Biochemist: What surface does the binder cover on this target, pyrroloquinoline quinone biosynthesis protein D from Micromonosporaceae?

The target sequence is MRPRLLAGATLRWNAARAQWLMMLPESVVVLNETAAAVLSLCDGERTVTGIVTALAAEYDGVHAADVEQLLRDLADQRLVELS

The starting minibinder is MSPREIIAEFNRFLDREVARRPWRAVGSWRSKKGGEAPPSYVDISVPAELYRRYLRALRIVEAAQ

Here is the predicted structure of the unmutated complex.
């Protein structure tokens, strides 16, 4: 599984709120730092394991199940593609 | 309204929506630099006119830099 942001989605830093946003055609997803870190690695080339490995350099307690759960939640809401 | 005022209006809208919505959090992990911060997000529907004006205002402000 190689997650990728939905076509047309972009990540943007919103300085006014000091938070990352994922910009979609008709909605905005407000992200905390760790969610943004996960989504920044969703490039369609990394596997979930590759994403977890990259995150483990910055965070303790990163589990593949948690990353998979986040990505599945986002895919269920049609914010991410899991193919 | 000026582009900067439109951007401020959008951020006030975000403030209100974020304040009234539960964040979805997944998992338990923390930064090696400190603090515990599980991945969390809020999906916010933006009124079409406000969003269009915001995106245009961003382009104007960014082009001026």
């Amino acid at each position: 599984m190689r997650p990728r942001l939905l076509a047309g989605a972009t990540l943007r830093w919103n300085a006014a709120r000091a938070q990352w946003l994922m910009m979609l055609p008709e909605s905005v997803v407000v992200l905390n730092e760790t969610a943004a870190a996960v989504l920044s690695l969703c490039d369609g080339e990394r596997t979930v394991t590759g994403i977890v490995t990259a995150l483990a350099a910055e965070y303790d307690g990163v589990h593949a199940a948690d990353v998979e759960q986040l990505l599945r939640d986002l895919a269920d809401q049609r914010l991410v593609e899991l193919s | 309204m000026s582009p900067r005022e439109i951007i401020a209006e959008f951020n006030r809208f975000l403030d209100r929506e974020v304040a009234r919505r539960p964040w979805r959090a997944v998992g338990s992990w923390r930064s090696k630099k400190g603090g515990e911060a599980p991945p969390s997000y809020v999906d916010i529907s933006v009124p079409a006119e406000l969003y269009r004006r915001y995106l245009r205002a961003l382009r104007i402000v960014e082009a001026a830099q």

Structural biologist: It covers an exposed strand edge, target V28 to V30, the neighbouring sheet face and a hydrophobic patch between helices. The binder's second strand pairs with that edge, its first strand reaches the patch, and its helices lie over the sheet. All structures and changes in binding here come from computation, not measurement.

Biochemist: What does V26→R do in the first strand?

Structural biologist: The valine rests against target Q69 and L70. The variant ranks about the same. Arginine keeps those neighbours and adds a salt bridge to target D73, perhaps too exposed to gain much.

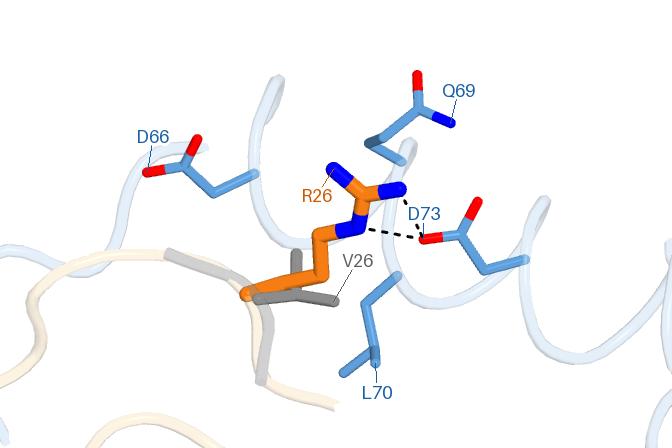
V26→R near target Q69, L70 and D73, with the old side chain gray, the new one orange and target residues blue. The close-ups each come from a single predicted structure, whose polar contacts are dashed; the text follows the consensus of the predictions, so the two can differ.

Biochemist: And Y54→E, in the second helix?

Structural biologist: The tyrosine lies against target M23. This variant comes out far behind in the prediction. Glutamate forms a salt bridge with target R12 but leaves M23, suggesting that a charge pair cannot replace the ring's cover of that methionine.

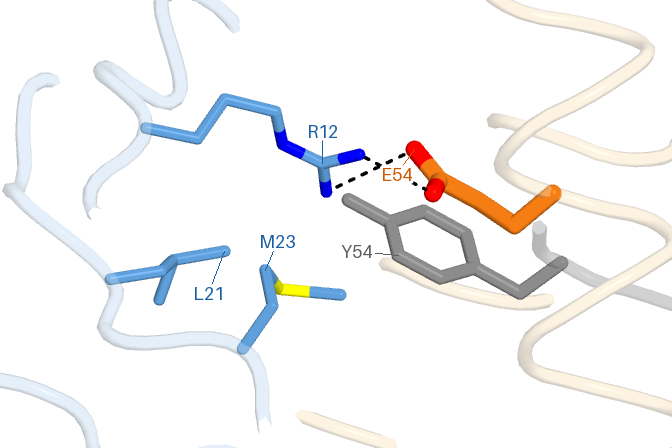
Y54→E beside target R12, L21 and M23.

Biochemist: What about I44→S, in the second strand?

Structural biologist: The isoleucine pairs with target V28 through its backbone. The modelled interface deteriorates. Serine keeps the pairing and even adds a hydrogen bond to the V28 backbone, so the cost may lie in losing a hydrophobic side chain that favors strands.

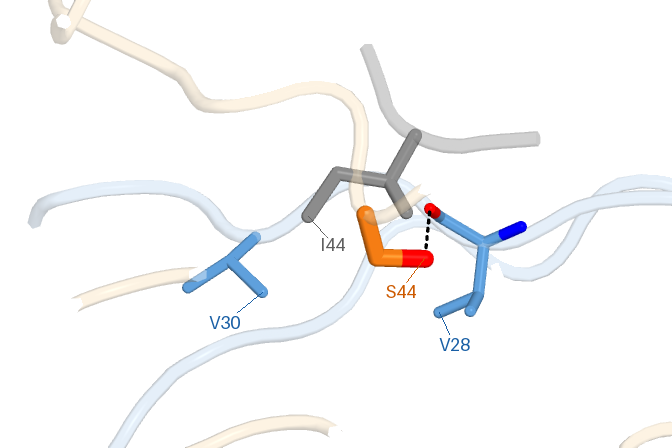
I44→S with target V28 and V30.

Biochemist: How does R30→H fare?

Structural biologist: This first-strand arginine makes a backbone hydrogen bond with target D60. The change is predicted to be harmless. Histidine keeps the bond, which needs no particular side chain.

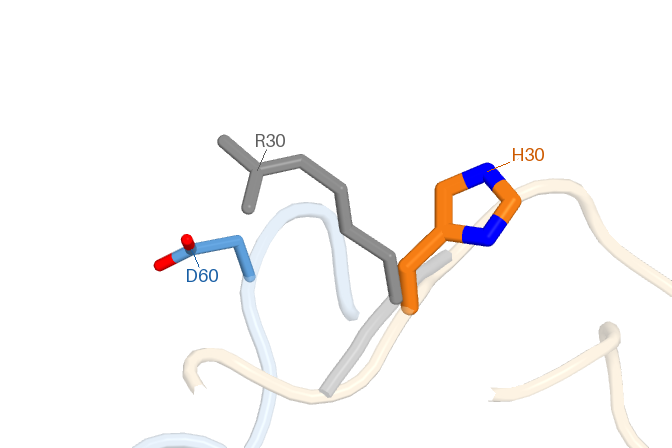
R30→H next to target D60.

Biochemist: Back in the second strand, what of V42→I?

Structural biologist: The valine's backbone pairs with target V30. The change is predicted to improve binding, and I42 enters the template. The pairing is unchanged, so contacts don't explain the gain; a larger branched side chain may support the strand better.

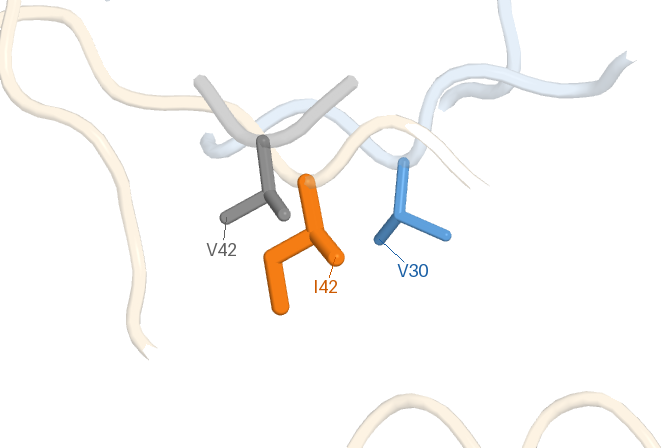
V42→I opposite target V30.

Biochemist: And P39→V, earlier in that strand?

Structural biologist: The proline nestles against target T34, A35 and L70. The prediction stays level, so the template keeps proline. Valine holds on to A35 alone, apparently enough to break even.

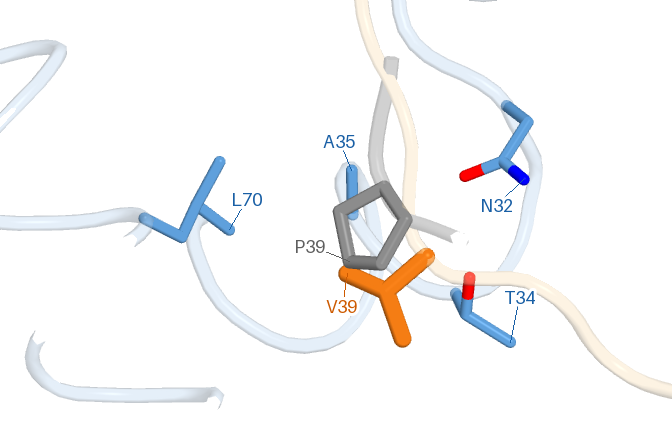
P39→V among target N32, T34, A35 and L70.

Biochemist: What happens with Y51→F?

Structural biologist: This second-helix tyrosine lies against target M23 through E26 and V28, hydrogen-bonding to the backbone of L24 and S27. The variant ranks worse. Phenylalanine retains most of the packing but cannot make those bonds, so the hydroxyl probably anchors this target turn.

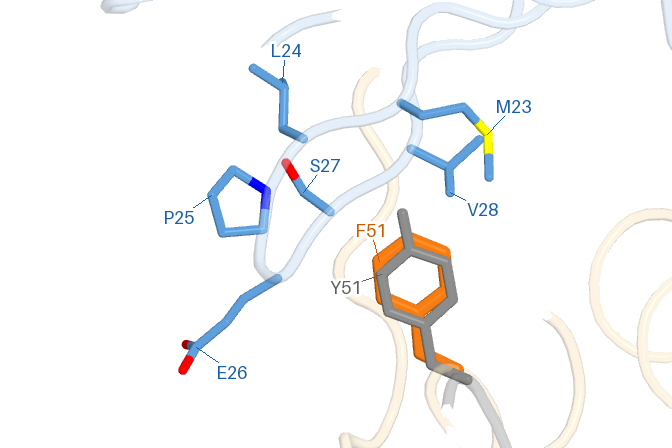
Y51→F against target residues M23 through V28.

Biochemist: What about K33→M, in the loop between the strands?

Structural biologist: The lysine forms a salt bridge with target E33. Predicted binding hardly moves. Methionine settles against target T34 and Y59 instead, possibly an even trade.

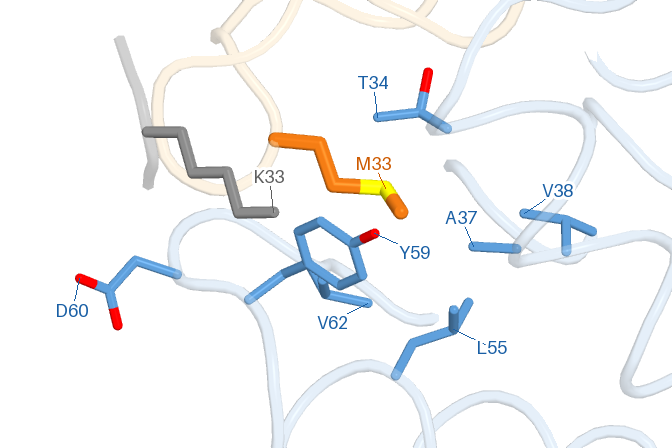
K33→M near target T34 and Y59, with the old binder laid onto the new pose.

Biochemist: And S31→A, in the first strand?

Structural biologist: The serine touches target Y59. The change is neutral in the prediction. Alanine only grazes target Y59 and D60, suggesting that serine's contact contributes little.

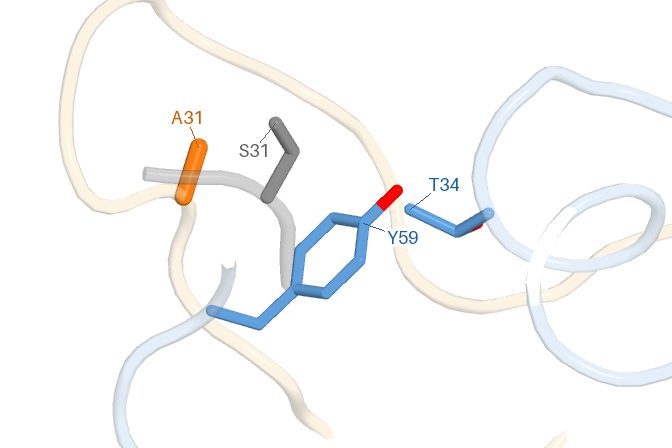
S31→A beside target T34 and Y59.

Biochemist: What does the charge reversal D43→K do?

Structural biologist: This second-strand aspartate only brushes target S27, V28 and V29. The variant comes out ahead in the prediction, and K43 joins I42 in the template. Lysine lies along target S27, V29 and L79 and hydrogen-bonds to the Q77 backbone, while binder R24 gains a salt bridge to target D73. A longer side chain probably suits this largely nonpolar surface better than a short acid.

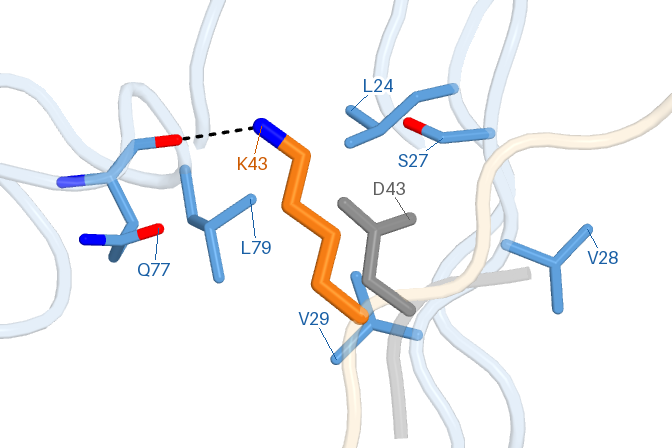
D43→K with target S27, V29, Q77 and L79.

Biochemist: Nearby in the strand, how does Y41→F do?

Structural biologist: The tyrosine contacts target V29, L74 and L79 and hydrogen-bonds to D73. The change is predicted to be harmful. Phenylalanine touches more of the target, including L70 and Q77, but lacks the hydrogen bond, and binder R24 loses its bridge to target D73. The site may prefer a ring with a polar group.

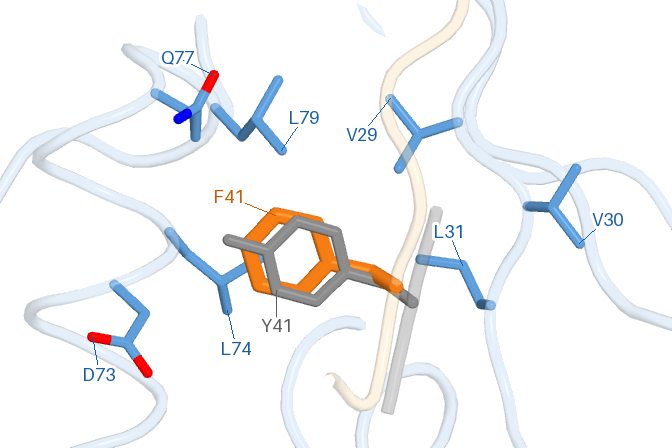
Y41→F among target V29, D73, L74, Q77 and L79.

Biochemist: Then what of Y41→H?

Structural biologist: It replaces the same tyrosine, with its nonpolar contacts and bond to target D73. This variant ranks alongside the template. Histidine stays against target V29 and L79 and hydrogen-bonds to Q77. Binder R24 loses its bridge here too, so the polar group better explains the difference from phenylalanine.

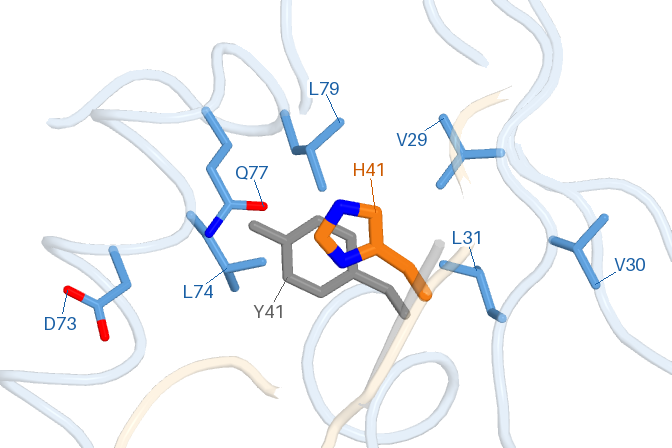
Y41→H among target V29, D73, L74, Q77 and L79.

Biochemist: And K43→Y?

Structural biologist: The lysine spans target S27, V29 and L79 and bonds to the Q77 backbone. The modelled interface holds steady. Tyrosine covers the same stretch and hydrogen-bonds to target S27, suggesting that reach and a polar tip matter more than positive charge.

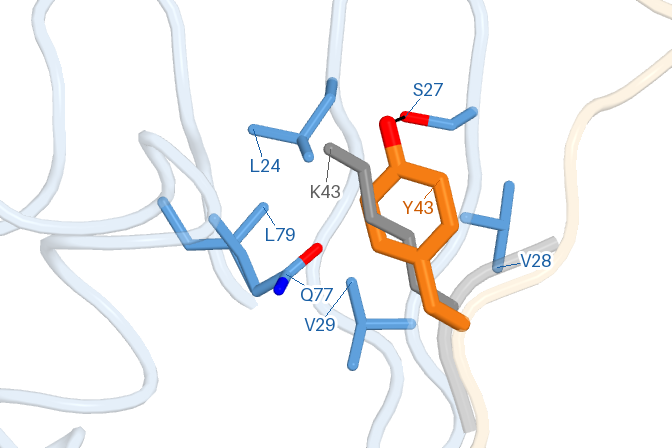
K43→Y with target S27, V29, Q77 and L79.

Biochemist: What about L58→F, in the second helix?

Structural biologist: The leucine leans on target R12. The change is predicted to be harmless. Phenylalanine does likewise, while binder E62 loses its salt bridge to that arginine; the extra bulk seems to bring no net benefit.

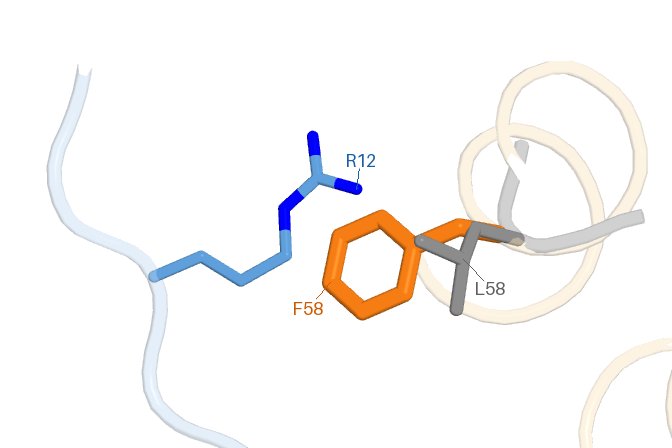
L58→F beside target R12.

Biochemist: Further along, what does E62→Y do?

Structural biologist: The glutamate makes that salt bridge with target R12. The ranking is essentially unchanged. Tyrosine scarcely reaches the arginine, so the bridge looks dispensable.

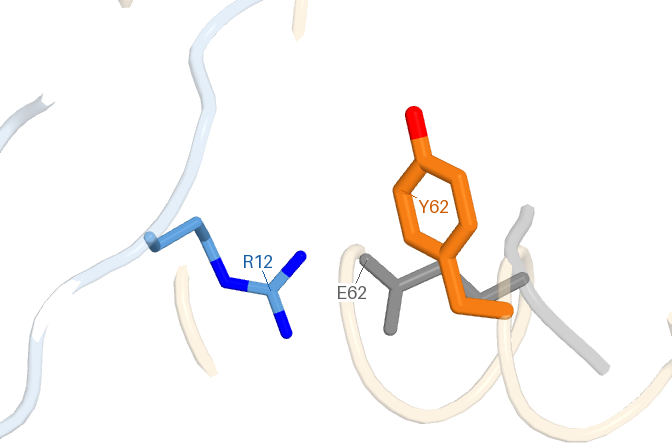
E62→Y near target R12.

Biochemist: And K33→N, in the loop?

Structural biologist: In the current template, the lysine only skims target E33 and E58. The variant comes out even in the prediction. Asparagine makes no lasting contact with the target, which fits a position that contributes little.

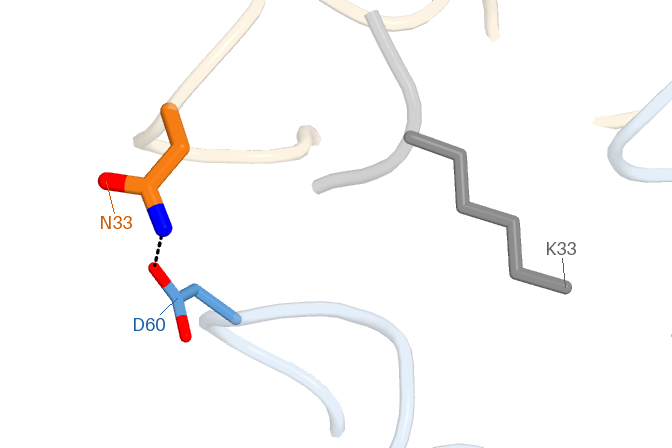
K33→N near target D60, with the old binder laid onto the new pose.

Biochemist: How about E62→D?

Structural biologist: The glutamate pairs with target R12. Shortening it makes no real difference to predicted binding. Aspartate keeps the salt bridge, and this position again appears tolerant.

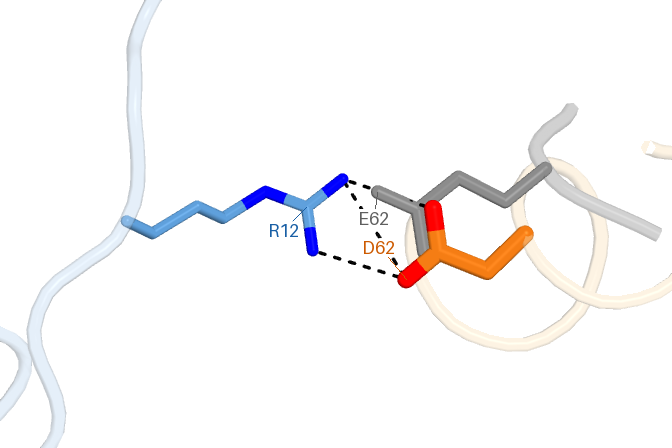
E62→D near target R12.

Biochemist: What does S40→D do in the second strand?

Structural biologist: The serine hydrogen-bonds to target N32 through both backbone and side chain. The change is predicted to impair binding. Aspartate keeps only the backbone bonds. Other variants lose the side-chain bond without penalty, so a charge crowded against the strand pairing is the likelier cause.

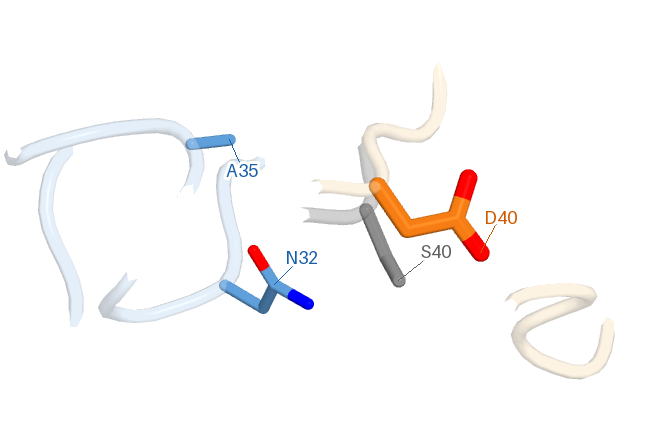
S40→D beside target N32 and A35.

Biochemist: What about P39→V on the template that now includes K43?

Structural biologist: The proline still rests against target T34, A35 and L70. The modelled interface improves, and V39 is carried forward. Valine now keeps all those contacts, and binder A37 reaches target Y59. Only K43 distinguishes this from the earlier attempt, so the benefit may depend on the rest of the strand, though the contacts don't show how.

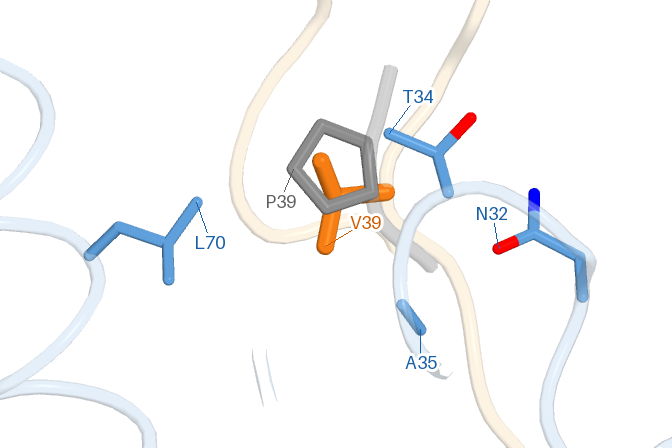
P39→V on the K43 template, among target N32, T34, A35 and L70.

Biochemist: Which design is best overall?

Structural biologist: The one with P39→V/V42→I/D43→K. It ranks far better than the start in the prediction, and its interface is modelled with confidence.

Its sequence is MSPREIIAEFNRFLDREVARRPWRAVGSWRSKKGGEAPVSYIKISVPAELYRRYLRALRIVEAAQ

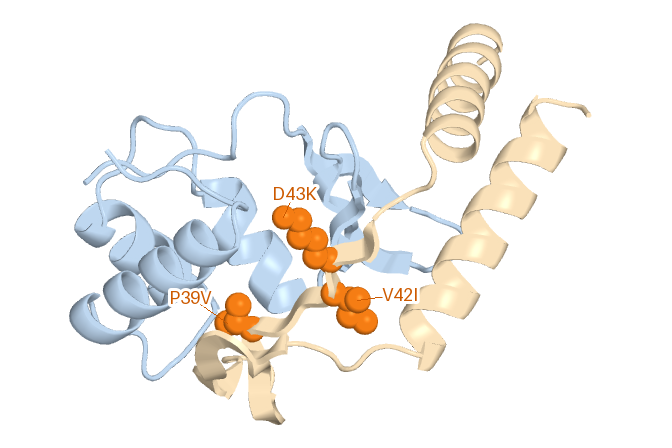
The final complex, with the target pale blue, the binder pale orange and the changed side chains as orange spheres.

Biochemist: So what does this target want from a binder?

Structural biologist: The predictions favor a strand whose backbone, at binder positions 40, 42 and 44, pairs with target N32, V30 and V28. Along it, they favor branched hydrophobic residues at 39, 42 and 44, serine at 40, a ring with a polar group at 41, and a long side chain with a polar tip at 43.

In the second helix, they favor keeping Y51, with its hydroxyl on the backbone of the target's turn, and Y54 over target M23. Binder W29 fills the patch around target V38, L55 and Y59, though no variant tests it. Binder positions 26, 30, 31, 33, 58 and 62 tolerate the changes tried, and salt bridges there seem to count for little.

The predictions argue against acids at binder positions 40, 43 and 54, serine at 44, and removing the hydroxyl from Y41 or Y51 in favor of a plain phenylalanine ring.